# Mutating a minibinder against a Cenarchaeum SWIM zinc finger protein

The starting design is a helical minibinder of 87 residues, modelled with its first, third and fourth helices and a loop against a SWIM zinc finger family protein from an unclassified Cenarchaeum. All structures and binding effects here come from computation rather than measurement.

Target sequence: MNSREERGQAIAQRKNQIHRIDNTNYQANSQSSNKQYDIISIEYGWTCSCPDHRFRHVCCKHIHAVEISRKMREAVQKTVTIR

Starting binder sequence: NDEDDEGEIDEEELELFIRELGRNPKKLSRRVRRLVRSGKDKELMRRYRRYLRRAIRIMEEDREEFDDPEEFEEDYKIAKELLKLLQ

The binder's Ile18, Ala55, Ile58, Met59 and Phe66 gather around the target's Phe55, which shares a helix with Pro51. Around them, acidic binder side chains pair with the target's Arg4, Arg7, Lys35, Arg54, Arg56 and Lys61. Each mutation is made in the current lead, the best binder so far, which at first is the starting design.

## Glu15Leu

Glu15, in the binder's first helix, forms a salt bridge with the target's Arg54. Should we worry that Glu15Leu might harm binding?

Yes, binding is predicted to worsen, and the starting design remains the lead. The mutant cannot be placed reliably on the target. Leucine has no charge to offer Arg54, which probably accounts for the loss.

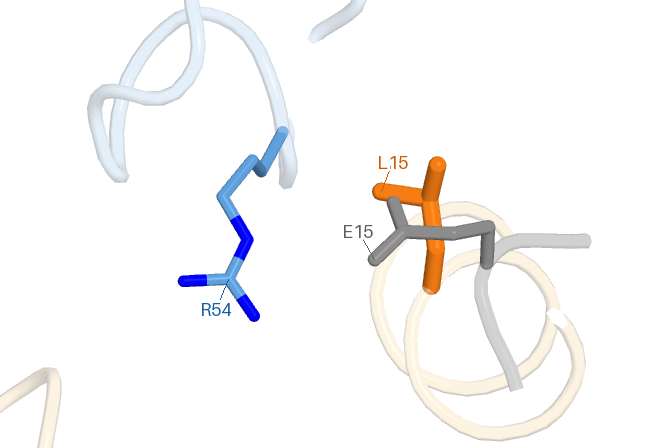
Glu15Leu beside the target's Arg54, with the old side chain in gray, the new one in orange and the target's residues in blue. Dashes in these pictures mark polar contacts in a single prediction; the text counts only contacts that most of the models share.

## Glu3Asp

Glu3 lies in a loop near the binder's amino terminus and makes no lasting contact with the target. Is Glu3Asp positive, negative or neutral for affinity?

Neutral, according to the prediction, so the lead is unchanged. Aspartate finds no steady partner either, and shortening an acid away from the interface presumably matters little.

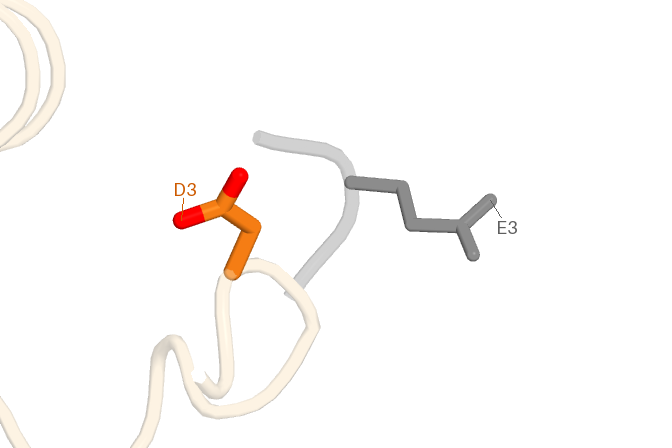
Glu3Asp, with the old binder laid onto the new pose and no target residue near enough to draw.

## Arg19Tyr

Arg19, in the binder's first helix, rests against the target's loop residue His57 and hydrogen bonds to it. Could Arg19Tyr cost the binder some of its grip?

No, the modelled grip stays about as before, and the lead keeps arginine. Tyrosine still lies against His57 but lacks the hydrogen bond. Either that bond contributes little or the ring's packing makes up for it.

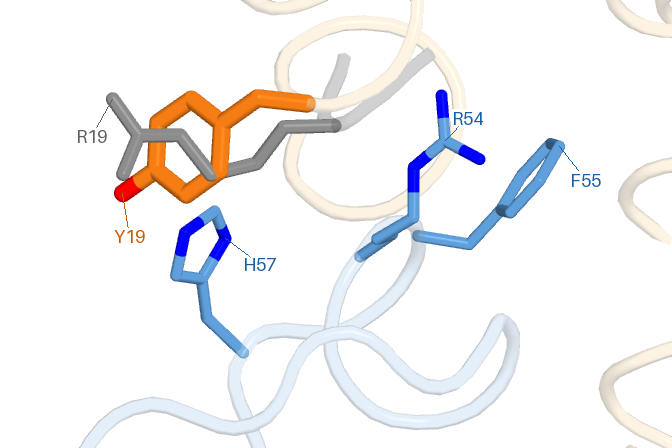
Arg19Tyr with the target's Arg54, Phe55 and His57.

## Ile18Phe

Ile18, also in the binder's first helix, touches the target's Phe55. Which binds more tightly, the Ile18Phe mutant or the current lead?

The mutant, by a wide predicted margin, and it becomes the lead. Phe18 keeps the contact with Phe55 and also reaches the target's Arg54. A broad aromatic ring suits both another ring and an arginine side chain, so it likely covers this surface more fully than isoleucine.

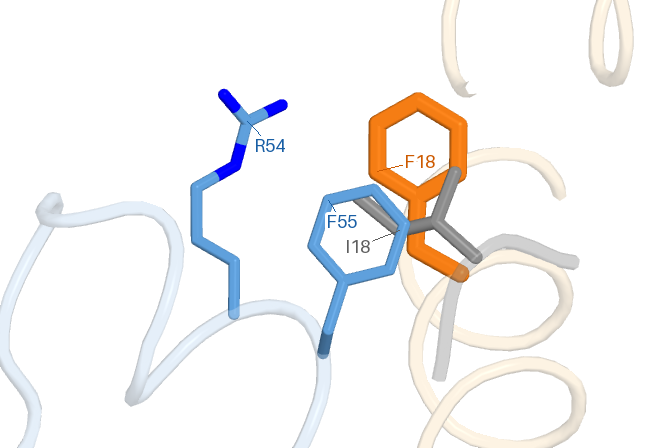
Ile18Phe with the target's Arg54 and Phe55.

## Phe18Arg

The binder's Phe18 now lies against the target's Arg54 and Phe55. After Phe18Arg, does the binder attach better than before?

No, it is predicted to attach far less well, and Phe18 stays. No dependable arrangement of the complex emerges. Arginine probably gives up the aromatic packing while bringing a positive charge close to Arg54.

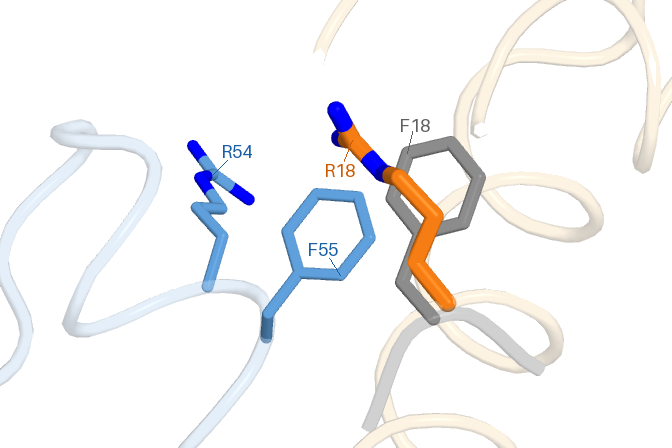
Phe18Arg with the target's Arg54 and Phe55.

## Glu65Asp

Glu65, in the binder's third helix, hydrogen bonds to the target's Ser30 and Ser32 and leans on Tyr37 and Pro51. It also holds the target's Lys61 through a salt bridge and a backbone hydrogen bond. Is there reason to fear that Glu65Asp damages binding?

Yes, computed binding is weaker, so the lead keeps glutamate. Asp65 hydrogen bonds to the target's Ser30, Tyr37 and the backbone of Gln31, and still touches Pro51, but lets go of Ser32 and Lys61. The binder's Asp67 loses its salt bridge to Lys61 too. The shorter acid seems unable to span the same partners.

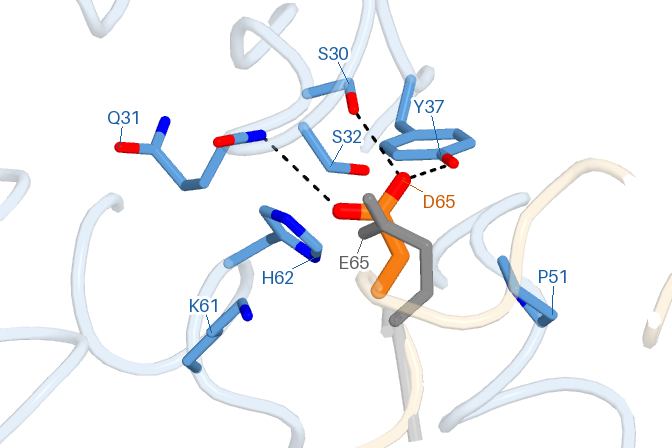
Glu65Asp with the target's Ser30, Gln31, Ser32, Tyr37, Pro51, Lys61 and His62.

## Glu65Phe

The binder's Glu65 links the target's Ser30 and Ser32 to Lys61 while touching Tyr37 and Pro51. Would you rate Glu65Phe as positive, negative or neutral for affinity?

Strongly negative, the prediction says, and the mutant is dropped. Its position on the target is uncertain. A phenyl ring can supply neither the side-chain hydrogen bonds nor the charge, and may also be too bulky here.

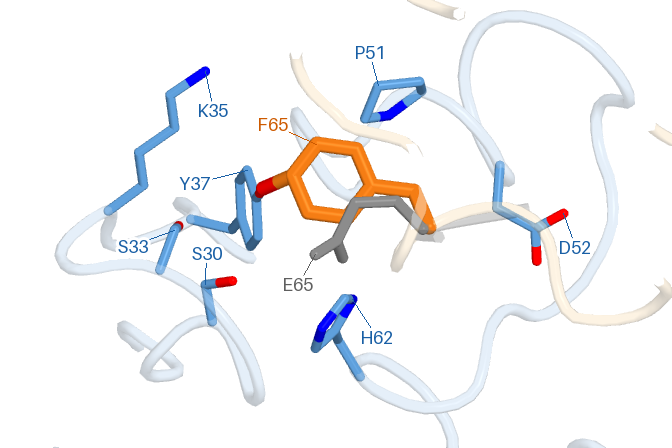
Glu65Phe among target residues including Ser30, Lys35, Tyr37 and Pro51.

## Glu15Ile

In the current lead, Glu15 of the first helix still pairs with the target's Arg54. Might Glu15Ile loosen the binder's hold?

Yes, the predicted hold loosens greatly, and the lead stands. Ile15 touches the target's Phe55, the binder's Glu11 takes over the salt bridge to Arg54, and its Phe66 meets the target's Arg56. However, the binder's Phe18 leaves Arg54, and its Gly22 and Arg23 lose their hydrogen bonds to Arg56. This suggests that Glu15's salt bridge helps seat the whole helix.

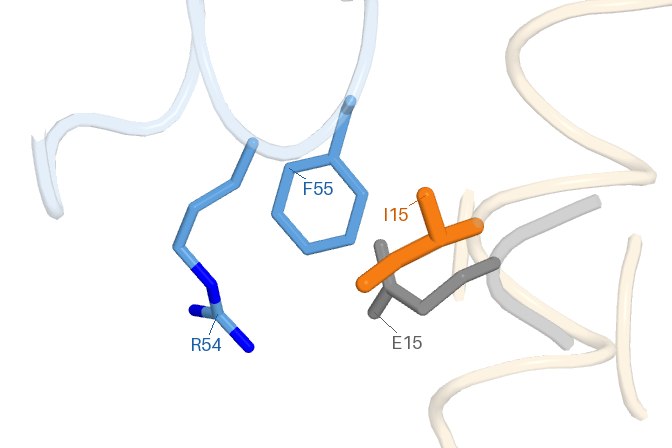
Glu15Ile with the target's Arg54 and Phe55, the old binder laid onto the new pose.

## Glu15Tyr

Glu15Tyr puts an aromatic ring in place of the binder acid that pairs with the target's Arg54. Of this mutant and the current lead, which is the tighter binder?

The current lead is predicted to be much tighter and is kept. The mutant has no trustworthy binding geometry. Tyrosine can stack on arginine, but like leucine and isoleucine it lacks the negative charge this position appears to need.

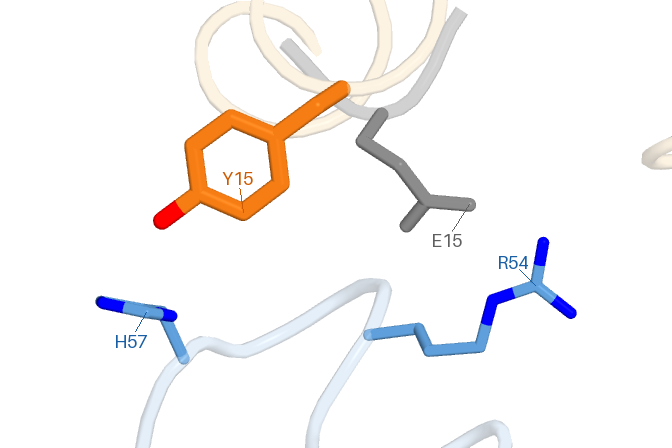
Glu15Tyr with the target's Arg54 and His57, the mutant laid onto the earlier design's pose.

## Leu21Tyr

Leu21, in the binder's first helix, only grazes the target's Phe55. Can you say whether Leu21Tyr makes the binder attach better?

It is expected to attach much less well, so leucine stays. With no reliable model of the complex, the contacts cannot explain why. Tyrosine may crowd the side chains around Phe55 or disturb the binder's own packing.

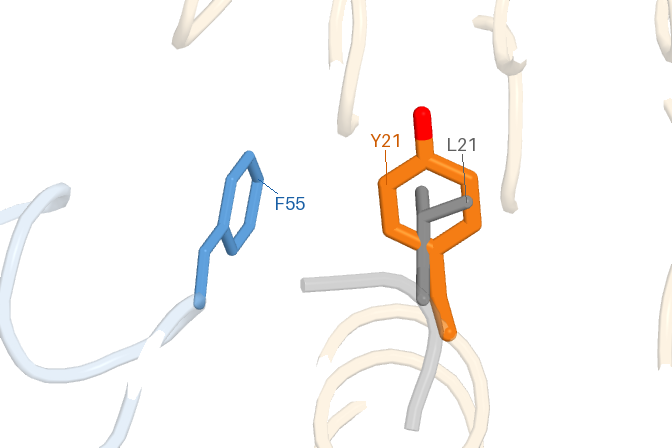
Leu21Tyr with the target's Phe55.

## Phe18Gly

Phe18Gly removes the binder side chain that covers the target's Arg54 and Phe55. Should we be concerned for binding?

Yes, predicted binding falls sharply, and Phe18 is retained. The mutant finds no convincing position on the target. The missing ring is the likely cause, and glycine's flexibility may also destabilize the first helix.

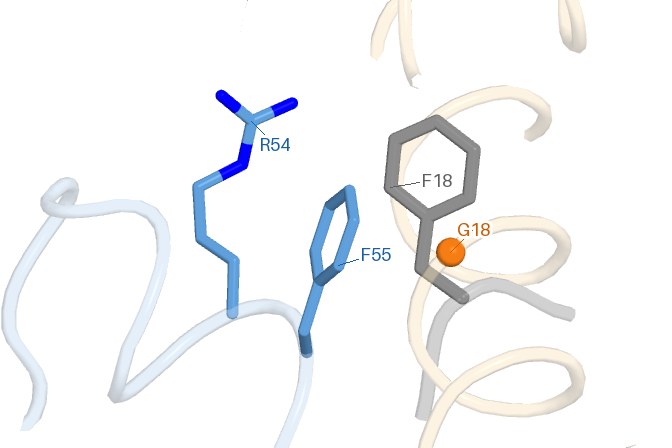
Phe18Gly with the target's Arg54 and Phe55.

## Asp67Lys

The binder's loop residue Asp67 lies against the target's Arg4 and Arg7 and forms salt bridges with Arg7 and Lys61, while sitting near the target's like-charged Asp52. Does Asp67Lys raise affinity, lower it or leave it alone?

It greatly lowers predicted affinity and is not adopted. Lys67 merely brushes the target's Ser3 and Arg7, and the binder's Glu65 loses its backbone hydrogen bond to Lys61. Despite Asp52, this patch is mostly positive and probably repels lysine.

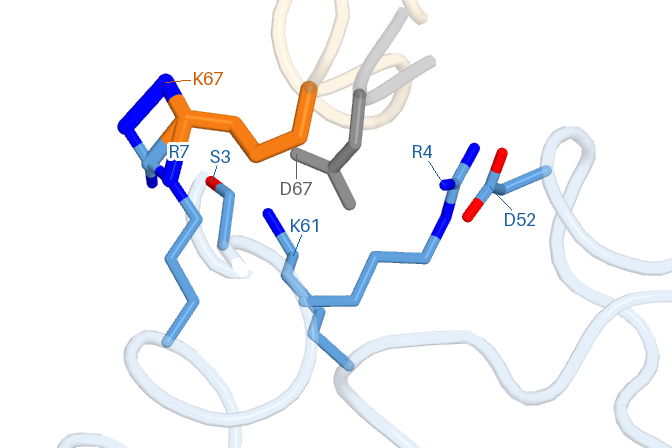
Asp67Lys with the target's Ser3, Arg4, Arg7, Asp52 and Lys61.

## Leu21Glu

Leu21Glu places an acid in the binder's first helix, where leucine makes only glancing contact with the target's Phe55. Could it weaken the grip?

Yes, the computed grip is far weaker, and the lead is unchanged. The binding geometry is again unresolved. Since tyrosine and glutamate both fare badly, leucine may support the hydrophobic packing behind the interface.

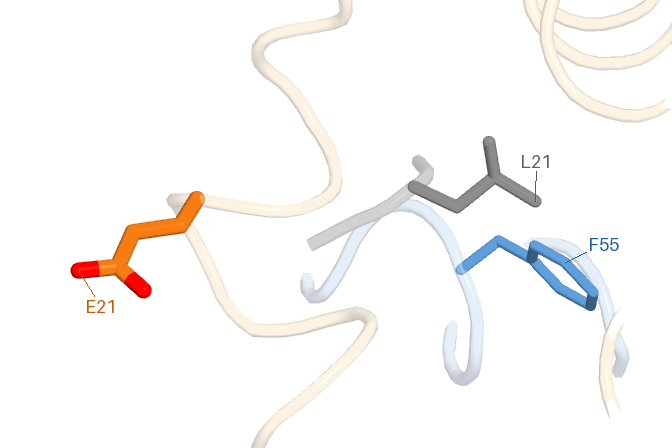
Leu21Glu with the target's Phe55, the mutant laid onto the earlier design's pose.

## Ile58Glu

Ile58, in the binder's third helix, nestles against the target's Pro51 and Phe55. Which holds the target more tightly, Ile58Glu or the current lead?

The current lead does, by a large computed margin, and it stays. The mutant cannot be positioned with any certainty. Burying a charge against these nonpolar rings would strip it of water without offering a partner, a plausible source of the penalty.

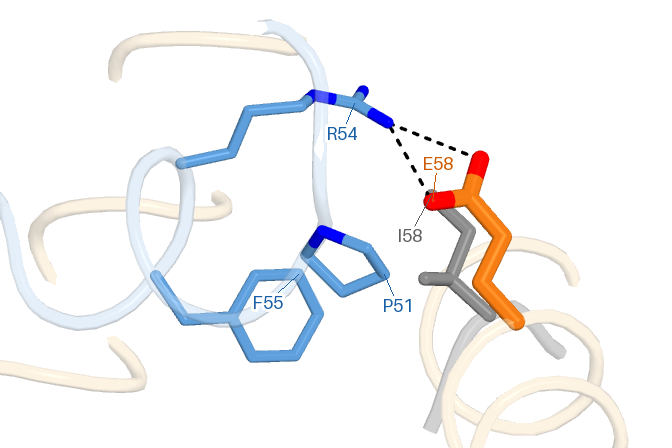
Ile58Glu with the target's Pro51, Arg54 and Phe55.

## Glu64Leu

Glu64, in the binder's third helix, touches Ser32 in a target loop. Does the binder attach better after Glu64Leu?

No, it is predicted to attach about as before, and the lead keeps glutamate. Leucine touches Ser32 as well, so this contact apparently needs no charge.

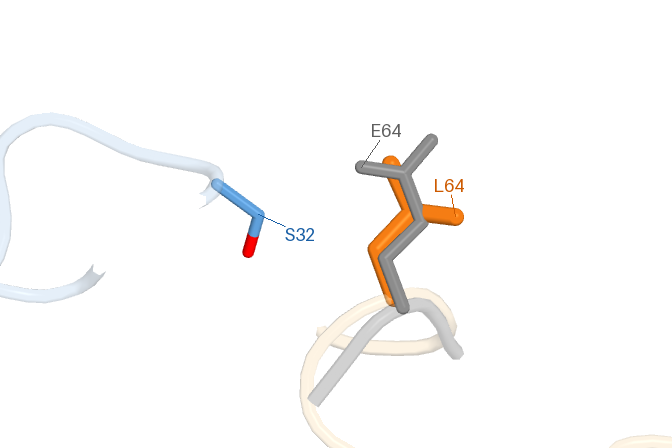
Glu64Leu with the target's Ser32.

## Phe66Lys

Phe66, in the loop after the binder's third helix, presses against the target's Pro51 and Phe55. Need we worry that Phe66Lys might spoil binding?

Yes, binding is predicted to be far worse, so Phe66 remains. Lys66 still touches Pro51 and forms a salt bridge with the target's Asp52, but leaves Phe55 and sits near the positive Arg56. The binder's Asp62 and Glu65 gain hydrogen bonds, while its Ile58 and Glu65 come off Pro51. The new polar contacts seem a poor exchange for hydrophobic packing.

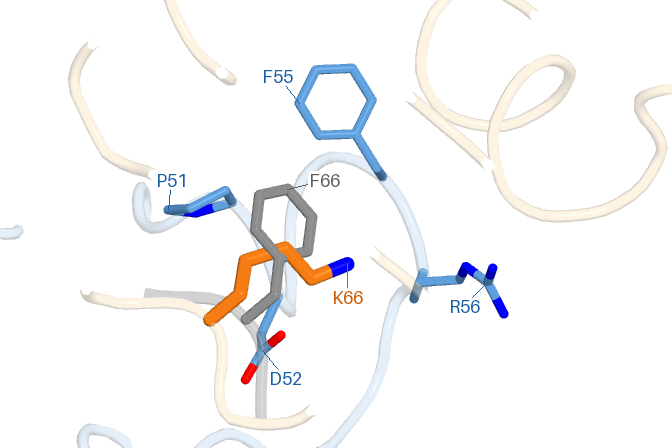
Phe66Lys with the target's Pro51, Asp52, Phe55 and Arg56.

## Asp75Tyr

Asp75, in the binder's fourth helix, forms a salt bridge with the target's Arg56. Is the effect of Asp75Tyr on affinity positive, negative or neutral?

Positive in the prediction, and this mutant, which also carries Phe18, becomes the lead. Tyr75 lies against Arg56, which has a salt bridge with the binder's Glu71. With that charge already paired, an aromatic surface may be worth more than another acid.

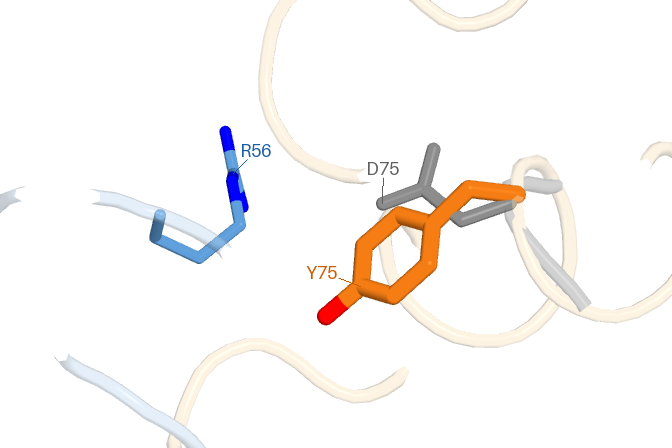
Asp75Tyr with the target's Arg56.

## Asp68Ser

In the current lead, the binder's loop residue Asp68 forms salt bridges with the target's Arg4 and Arg56, close to the target's acidic Asp52. Could Asp68Ser cost some grip?

Yes, the modelled grip loosens a great deal, and aspartate is kept. Ser68 has no persistent target contact, and its neighbor Asp67 loses its packing against Arg7 and its backbone hydrogen bond to Asp52. Asp68 probably anchors the loop, outweighing any repulsion from Asp52.

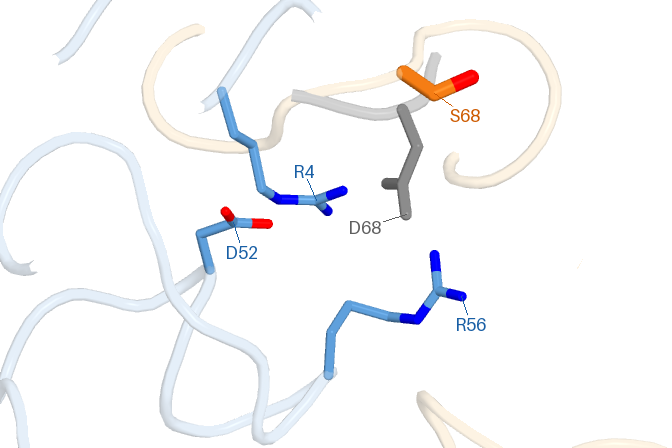
Asp68Ser with the target's Arg4, Asp52 and Arg56.

## Glu64Gln

Glu64Gln replaces the third-helix acid that touches the target's Ser32 with an amide of similar size. Does the mutant or the current lead bind more tightly?

Neither, as their predicted binding looks equivalent, and the lead stays. Gln64 keeps the contact with Ser32, again suggesting that charge matters little here.

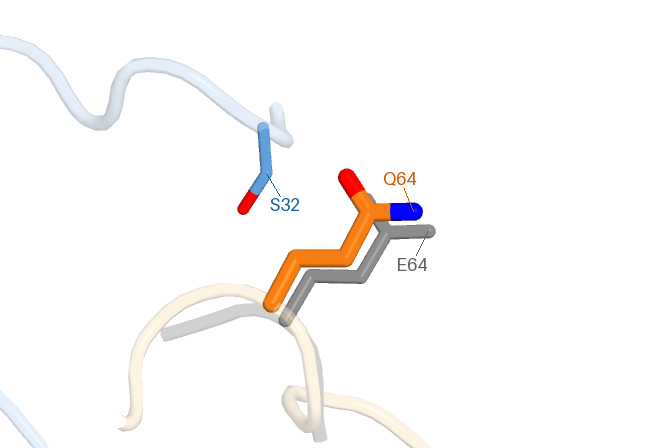
Glu64Gln with the target's Ser32.

## What this target wants from a binder

The best design carries Ile18Phe and Asp75Tyr. It is predicted to bind far better than the starting design, and its interface is modelled with confidence.

Final binder sequence: NDEDDEGEIDEEELELFFRELGRNPKKLSRRVRRLVRSGKDKELMRRYRRYLRRAIRIMEEDREEFDDPEEFEEYYKIAKELLKLLQ

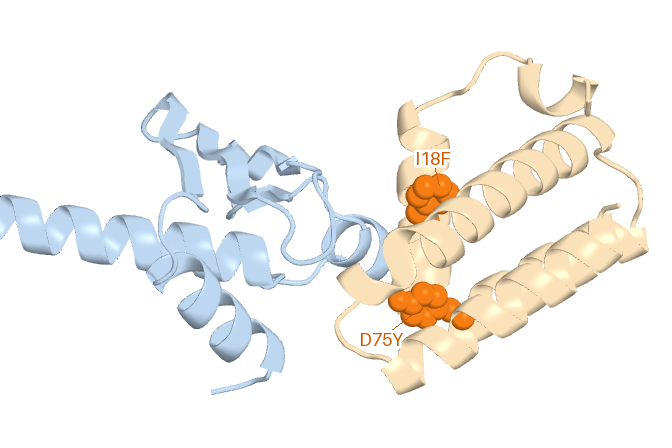
The final complex, with the target in pale blue, the binder in pale orange and the Ile18Phe and Asp75Tyr side chains as orange spheres.

The predictions favor a hydrophobic cover over the target's Pro51 and Phe55, built from the binder's Phe18, Ile58 and Phe66, with Leu21 at its edge. Charged replacements at these positions are strongly disfavored, as are glycine at 18 and tyrosine at 21.

Around that cover, they favor well-placed binder acids: Glu15 for the target's Arg54, Glu65 for its Ser30, Ser32 and Lys61, and Asp67 and Asp68 for its cluster of Arg4, Arg7, Arg56 and Lys61. They argue against removing or reversing these charges, and even against shortening Glu65.

Other polar positions on the binder appear freer, with 19 tolerating tyrosine and 64 tolerating leucine or glutamine. At 75, the predictions prefer a tyrosine against the target's Arg56, while the binder's Glu71 supplies the opposing charge.